# Tuning a minibinder against a helicase ATP-binding domain

The target is a helicase ATP-binding domain-containing protein from Chordata.

Target sequence: MGNETRDAIRSVMENIQLFFKLKPEHEECLINILNGGDVVALLLNGFGKSLIYQLLPLVSEKLGRPKAGKAIVVIVSPLVALMEDQVKEAEKLGLCAAQLGVHNDQDIMVGYYSLIFGSPESWILNPKWRAMLASTLYQDNLVAMVVDEAHVAYKW

Starting binder: KLTKTDKVLIKIMIRMAKDGDEARTIIKSAKRRKAEAEDEGDDDSVAFYESLIEALQDKLKSQ

The predicted pose of the binder on its target:
């Protein structure tokens, strides 16, 4: 199980032309998320954290999950100003990525996007997104809900 | 009635509220949204906001 996931990570990174070795702590984070089977809230520090959530949907799909449609990762981030750049970064790796309130709501709801960025307020204060997360599609295809704590790093 | 993802969202909000000021800001917004949900008869959202508010208030008391 761990070896299969490690092989999938290596294969995905090679396919998207990332020819460096992933840090052991980031590799273990991916393995733990992908082996857990449940939706998991994660704390990401400031070191190469984007790569963890960018690789998650790709590695999940390489492992054959979900059986239909895209693997979906929800990112909860306090820094709305950074989300446009985070979407662009994901697109450079070939991912479909969206920001709540910016990209088309229906496309988000039907599972077109692999990465969905939103502020804590957007995720909790808008009932349609909570209802979406409860839908059969999201229950089946959601790999993880990830917390991006970029502002924690600047407070050190 | 809280879904699995509702419970995860509450856990996330508790973690992201790193200090009392952030927790109080989230509580204020949640109380406003709860009142709106009550006016709309949206019992599921009321239950979600009640649980979120209670969890954050408990966190403030333990700090």
């Amino acid at each position: 199980m761990g070896n299969e996931t490690r092989d999938a990570i290596r294969s995905v990174m090679e396919n998207i032309q990332l020819f460096f070795k992933l840090k052991p702590e980031h590799e273990e984070c991916l393995i733990n998320i992908l082996n857990g089977g449940d939706v998991v809230a994660l704390l990401l520090n400031g070191f190469g954290k984007s790569l963890i959530y960018q690789l998650l949907p790709l590695v999940s799909e390489k492992l054959g999950r979900p059986k239909a449609g895209k693997a979906i990762v929800v990112i909860v981030s306090p820094l709305v100003a950074l989300m446009e750049d985070q979407v662009k970064e994901a697109e450079k790796l070939g991912l479909c990525a969206a920001q709540l309130g910016v990209h088309n709501d229906q496309d988000i709801m039907v599972g077109y996007y692999s990465l969905i960025f939103g502020s804590p307020e957007s995720w909790i204060l808008n009932p349609k997104w909570r209802a979406m997360l409860a839908s059969t599609l999201y229950q089946d295809n959601l790999v993880a809900m990830v917390v991006d704590e970029a502002h924690v790093a600047y407070k050190w | 009635k809280l879904t699995k993802t509702d419970k995860v969202l509450i856990k996330i909000m508790i973690r992201m509220a790193k200090d009392g000021d952030e927790a109080r800001t989230i509580i204020k917004s949640a109380k406003r949204r709860k009142a709106e949900a009550e006016d709309e008869g949206d019992d599921d959202s009321v239950a979600f906001y009640e649980s979120l508010i209670e969890a954050l208030q408990d966190k403030l008391k333990s700090q």

Every structure and binding outcome here comes from computation rather than experiment.

## Trial 1: A17V, E22D, D44S

Would you expect the binder replacements A17V, E22D and D44S to loosen its hold on the target? No, they are predicted to tighten it.

On binder helix 3, D44 only grazes target R130, whereas S44 hydrogen-bonds to it. Binder K4 and R15 also gain salt bridges to target D38 and E149. These links may outweigh placing D22 near the like-charged target E121, while loop position 17 stays unengaged. All three replacements enter the incumbent, the best design so far.

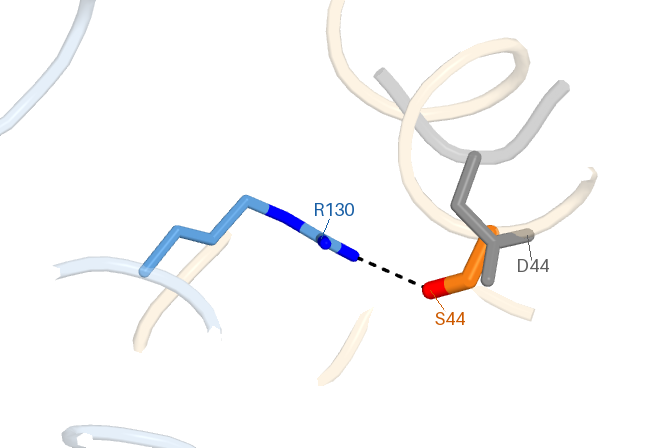
D44S beside target R130, with the old side chain gray, the new one orange and target residues blue. Only one of the repeated predictions is pictured each time, with dashes for its possible hydrogen bonds; only those that persist from model to model count as bonds in the text.

## Trial 2: V8D, R33W, F48W

Is the variant with V8D, R33W and F48W a stronger binder than the incumbent? No, it is predicted to be far weaker, and is dropped.

No reliable bound arrangement emerges. In the incumbent, V8 rests against target M145, R33 hydrogen-bonds to the backbone of target L125, and F48 lies against target I124 and R130. A charge beside methionine could be costly, as could two bulky tryptophans.

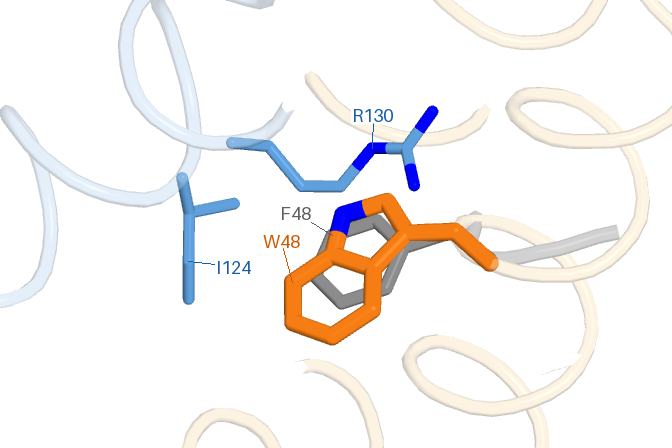
F48W with target I124 and R130.

## Trial 3: T5L, D19N, Q63N

What do T5L, D19N and Q63N do to complex formation? It is predicted to be favored, and all three carry forward.

The binder shifts, and position 5 on helix 1 moves from target M145 to L133 and A134, nonpolar partners that suit leucine. Binder L9, I12 and M13 gain contacts, though others are lost. Loop positions 19 and 63 have no lasting contacts, so L5 is the likeliest contributor, but it is not tested alone.

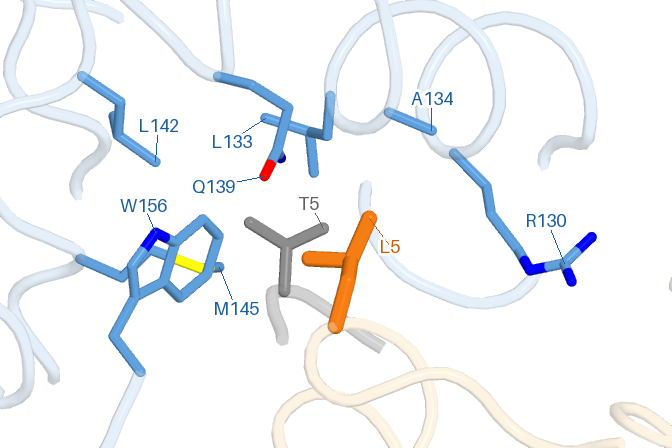
T5L among target residues including L133, A134 and M145.

## Trial 4: L5E, I12L, F48Y

Is binding increased, decreased or unchanged by L5E, I12L and F48Y? Predicted binding is greatly decreased, so the incumbent stays.

As the binder shifts, E5 leaves target L133 and A134. It hydrogen-bonds to target Q139 but lies against V39, L142 and M145, greasy surroundings that probably suit a carboxylate poorly. Binder L12 keeps isoleucine's partners, and Y48 adds a hydrogen bond to the backbone of target I124.

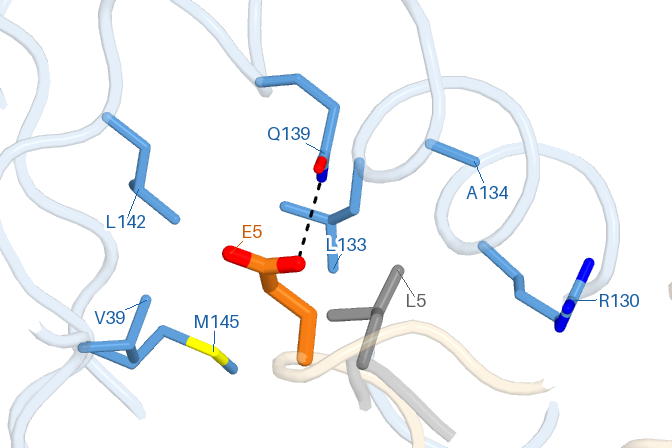
L5E with nearby target residues including V39, Q139, L142 and M145.

## Trial 5: R15I, R33Q, D42N

Should you expect R15I, R33Q and D42N to boost binding? No, expect about the same, so none is kept.

On binder helix 2, Q33 gives up arginine's hydrogen bond to the backbone of target L125 but still meets P127, suggesting that bond is dispensable. Binder position 15 only skims the target before and after, and loop position 42 makes no lasting contact.

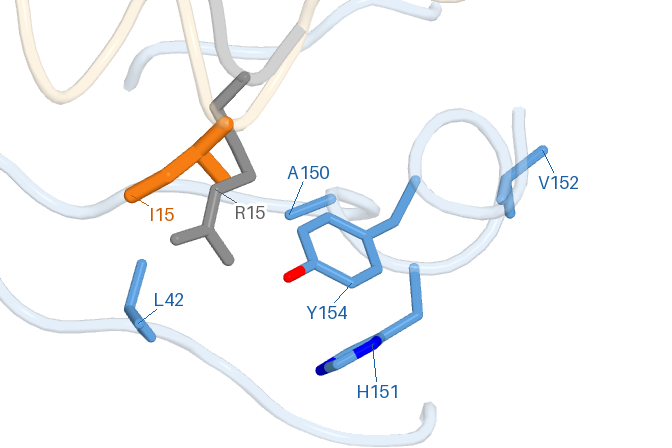
R15I near target L42, H151, V152 and Y154.

## Trial 6: K4Q, K18F, A30N

Is the variant with K4Q, K18F and A30N better, worse or tied? Far worse, by prediction, and it is discarded.

The variant cannot be placed reliably on the target, and the old contacts do not explain why. Binder K4 merely brushes target W156, binder A30 brushes target L125, and the loop's K18 has no regular partner.

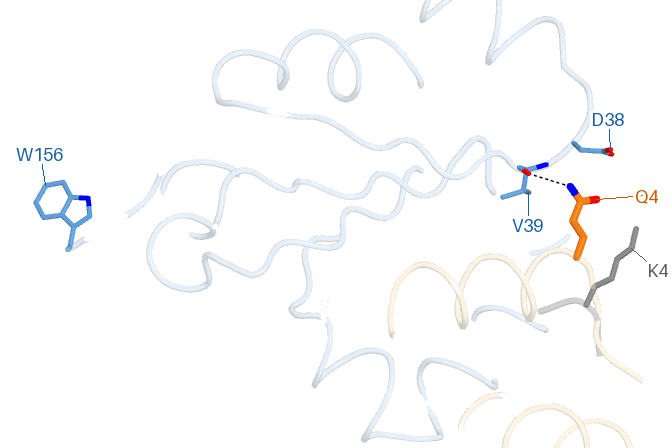
K4Q with target D38, V39 and W156.

## Trial 7: F48Y

Would you expect F48Y alone to loosen the binder's hold? No, the modelled hold tightens, and Y48 joins the incumbent.

On helix 3, phenylalanine lies against target I124 and R130. Tyrosine keeps a ring against R130 and brings a hydroxyl, allowing a hydrogen bond to the I124 backbone. Binder Y49 also bonds to the backbone of target L125, and binder L52 settles against target I124. This isolated gain suggests that trial 4 suffers from its other replacements, or from the combination.

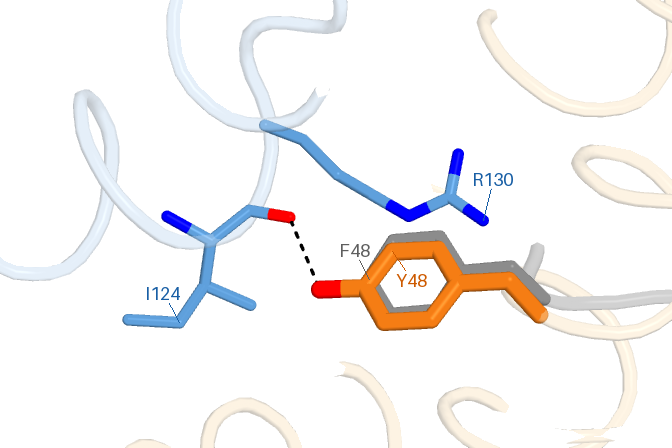
F48Y beside target I124 and R130.

## Trial 8: M16Y, D22F, A30Q

Do M16Y, D22F and A30Q make a stronger binder than the incumbent? No, the prediction is far weaker, and none is retained.

Flexible M16 on helix 1 fits against target V76, S77, P78, P120 and V147. Tyrosine loses the first two and reaches target Y154 as the binder shifts, perhaps because a rigid ring fits poorly. Binder F22 finds target W156 and Q30 remains peripheral, but the contacts just gained by binder Y49 and L52 disappear.

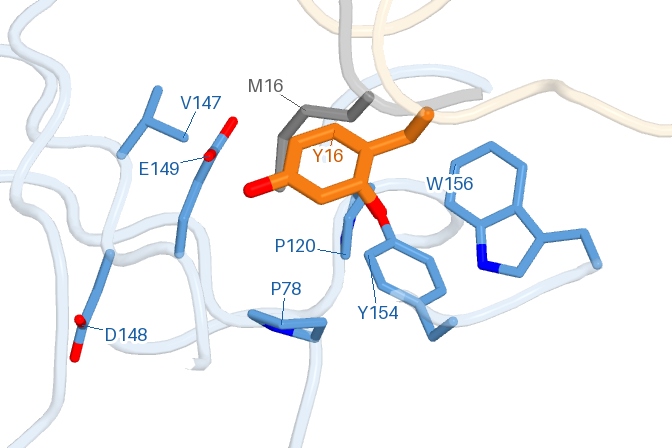
M16Y among target residues including P78, P120, V147 and Y154.

## Trial 9: I12V, S45G, L52Y

How does complex formation respond to I12V, S45G and L52Y? It is predicted to be strongly disfavored, leaving the incumbent in place.

With no dependable model of this complex, only the old contacts offer clues. Valine shortens a side chain that reaches target M145 and V147. Glycine removes the hydroxyl that bonds to target R130 and may destabilize helix 3, while tyrosine could crowd target I124.

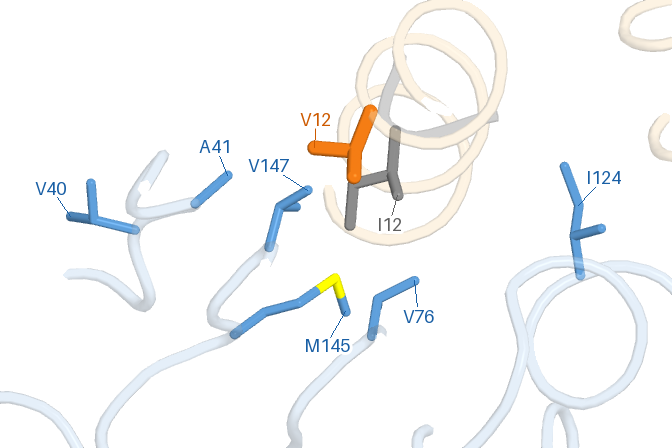
I12V near target V76, I124, M145 and V147.

## Trial 10: I26V

Does I26V increase binding, decrease it or leave it unchanged? Computed binding is essentially unchanged, and I26 stays.

Both side chains reach from binder helix 2 to target L125. Valine is one carbon smaller but still branched and nonpolar, which appears to be enough for this contact.

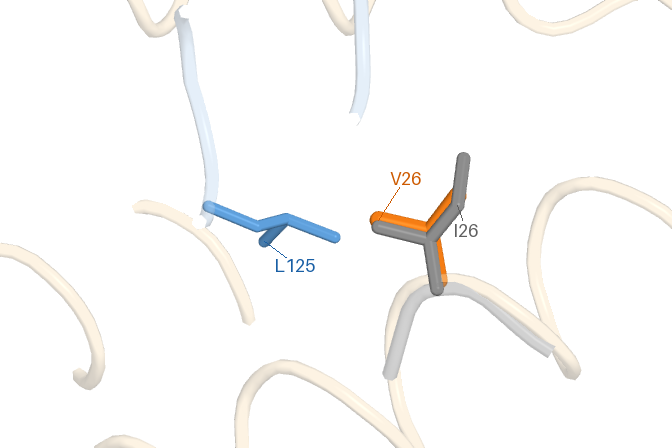
I26V beside target L125.

## Trial 11: R15I, K31E, Y48H

Is a boost likely from R15I, K31E and Y48H? No, expect a steep decline, so the incumbent stands.

Binder I15 trades a salt bridge with target E149 for contact with L42, and binder position 31 remains unengaged. H48 keeps tyrosine's partners, but binder L52 loses target I124. Either loss may matter, although R15I is tolerated in trial 5, where the incumbent lacks that salt bridge.

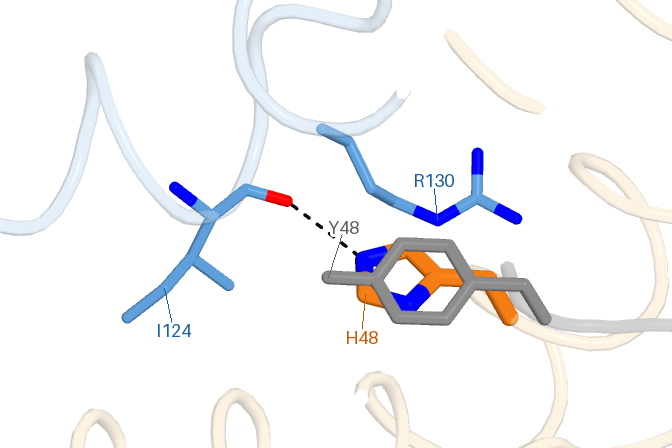
Y48H with target I124 and R130.

## Trial 12: L5R, R33Y, Y48G

Better, worse or a tie for L5R, R33Y and Y48G? The predicted result is much worse, and the set is rejected.

G48 loses both the ring against target R130 and the bond to the I124 backbone. Binder R5 bonds to the backbone of target L133 but brings charge beside M145. Binder Y33 adds contact with target L125, apparently too little to compensate.

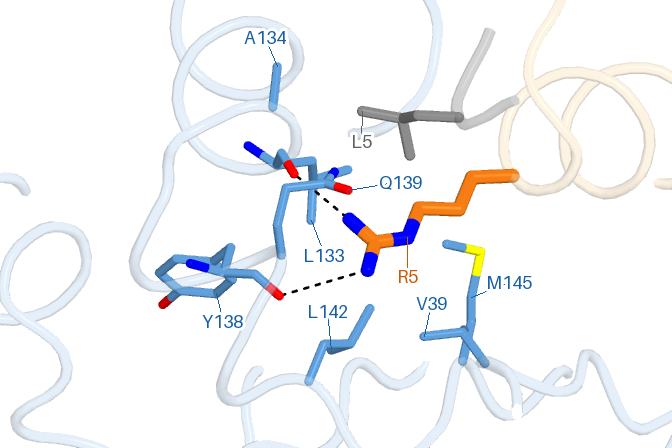
L5R among target residues including L133, A134 and M145.

## Trial 13: L9F, A30S, Y49E

Would L9F, A30S and Y49E loosen the hold? Yes, it is predicted to loosen sharply, so none carries forward.

On helix 1, F9 keeps target M145 but exchanges I124 and R130 for W123. Binder E49 loses tyrosine's bond to the backbone of target L125, and S30 has no stable partner. Binder Y48 also loses its backbone bond, suggesting a wider disturbance of helix 3.

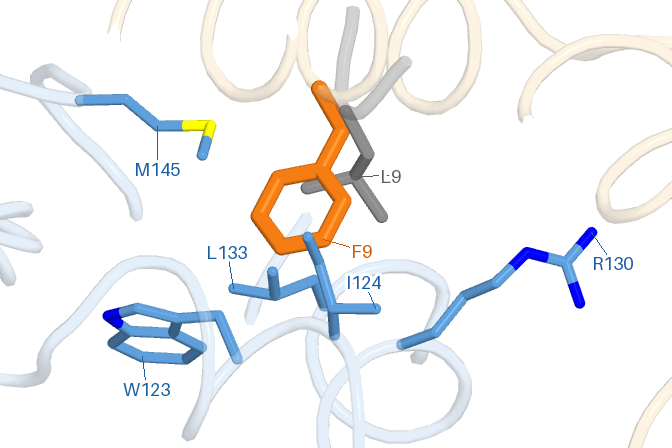
L9F with target W123, I124, R130, L133 and M145.

## Trial 14: I12L, Y48F, Y49T

Is the variant with I12L, Y48F and Y49T stronger than the incumbent? No, it is modelled as far weaker and is set aside.

Replacing both tyrosines removes the hydrogen bonds to the target backbone at I124 and L125, a plausible cause. Binder L12 also keeps target V147 but loses M145, so the different branching may contribute.

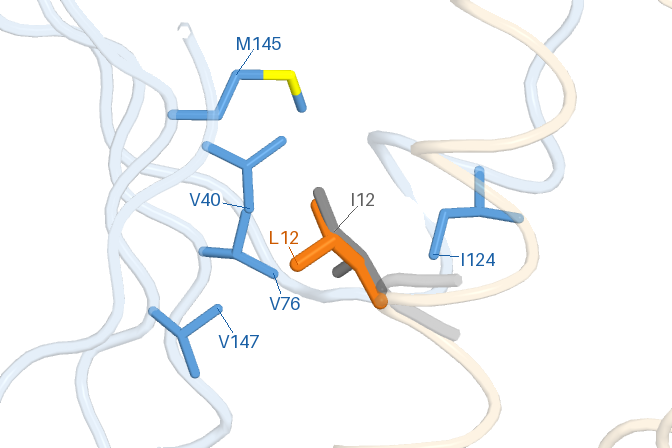
I12L near target V76, I124, M145 and V147.

## Trial 15: K1S, R33Q, E50A

What happens to complex formation with K1S, R33Q and E50A? It is predicted to be about unaffected, and the incumbent remains.

Binder positions 1 and 50 have no persistent target contacts in either form. Q33 preserves the contact with target P127, again suggesting that arginine is optional here. New hydrogen bonds from binder V17 and S44 bring no clear net benefit.

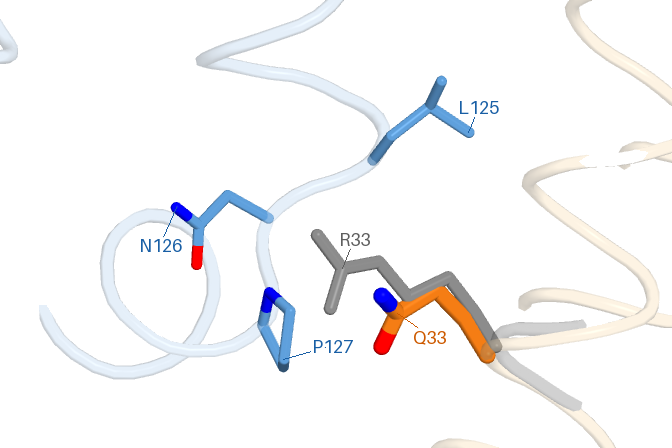
R33Q beside target L125, N126 and P127.

## Trial 16: L9N, I12T, Y48D

Do L9N, I12T and Y48D leave binding increased, decreased or unchanged? Greatly decreased, by prediction, and they are not adopted.

No trustworthy bound structure results. Binder L9 and I12 normally cover target I124, M145 and V147 between them, and smaller polar side chains probably match that surface poorly. Aspartate at 48 might attract target R130, but it lacks tyrosine's ring and reach.

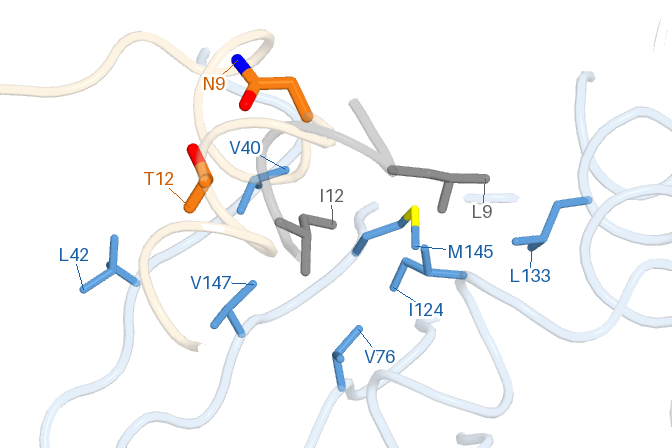
I12T and L9N, with the variant laid onto the incumbent's pose, near target V76, I124, M145 and V147.

## What this target wants

The overall best design comes from trial 7 and carries T5L, A17V, D19N, E22D, D44S, F48Y and Q63N. It is predicted to bind far better than the start, with a confidently modelled interface.

Final binder: KLTKLDKVLIKIMIRMVKNGDDARTIIKSAKRRKAEAEDEGDDSSVAYYESLIEALQDKLKSN

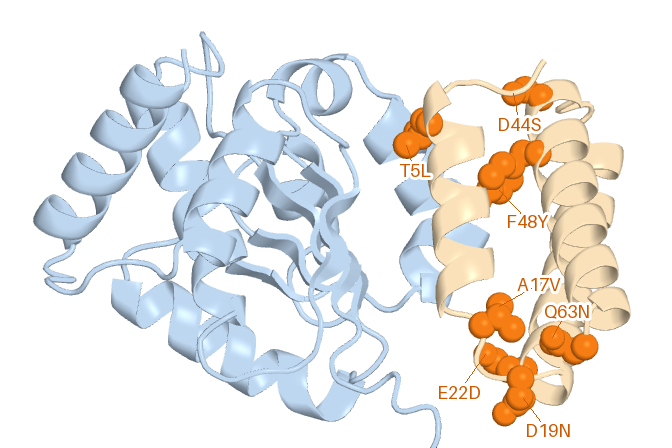
The whole final complex, with the target pale blue, the binder pale orange and side chains that differ from the start as orange spheres.

On binder helix 1, the predictions favor nonpolar, nonaromatic side chains. L5 meets target L133 and A134, while binder L9, I12, M13 and M16 cover the target surface around P78, P120, I124, M145 and V147. Binder D6 and R15 add salt bridges to target R130 and E149.

On helix 3, they favor tyrosines at 48 and 49, bonding to the target backbone at I124 and L125, supported by binder S45 and L52. Only Y48 has its benefit isolated. Helix 2 looks more forgiving, accepting valine at 26 and glutamine at 33.

The predictions argue against charge at binder position 5, rings at 9 or 16, replacing I12, and losing either tyrosine, though each warning rests on replacements made in groups.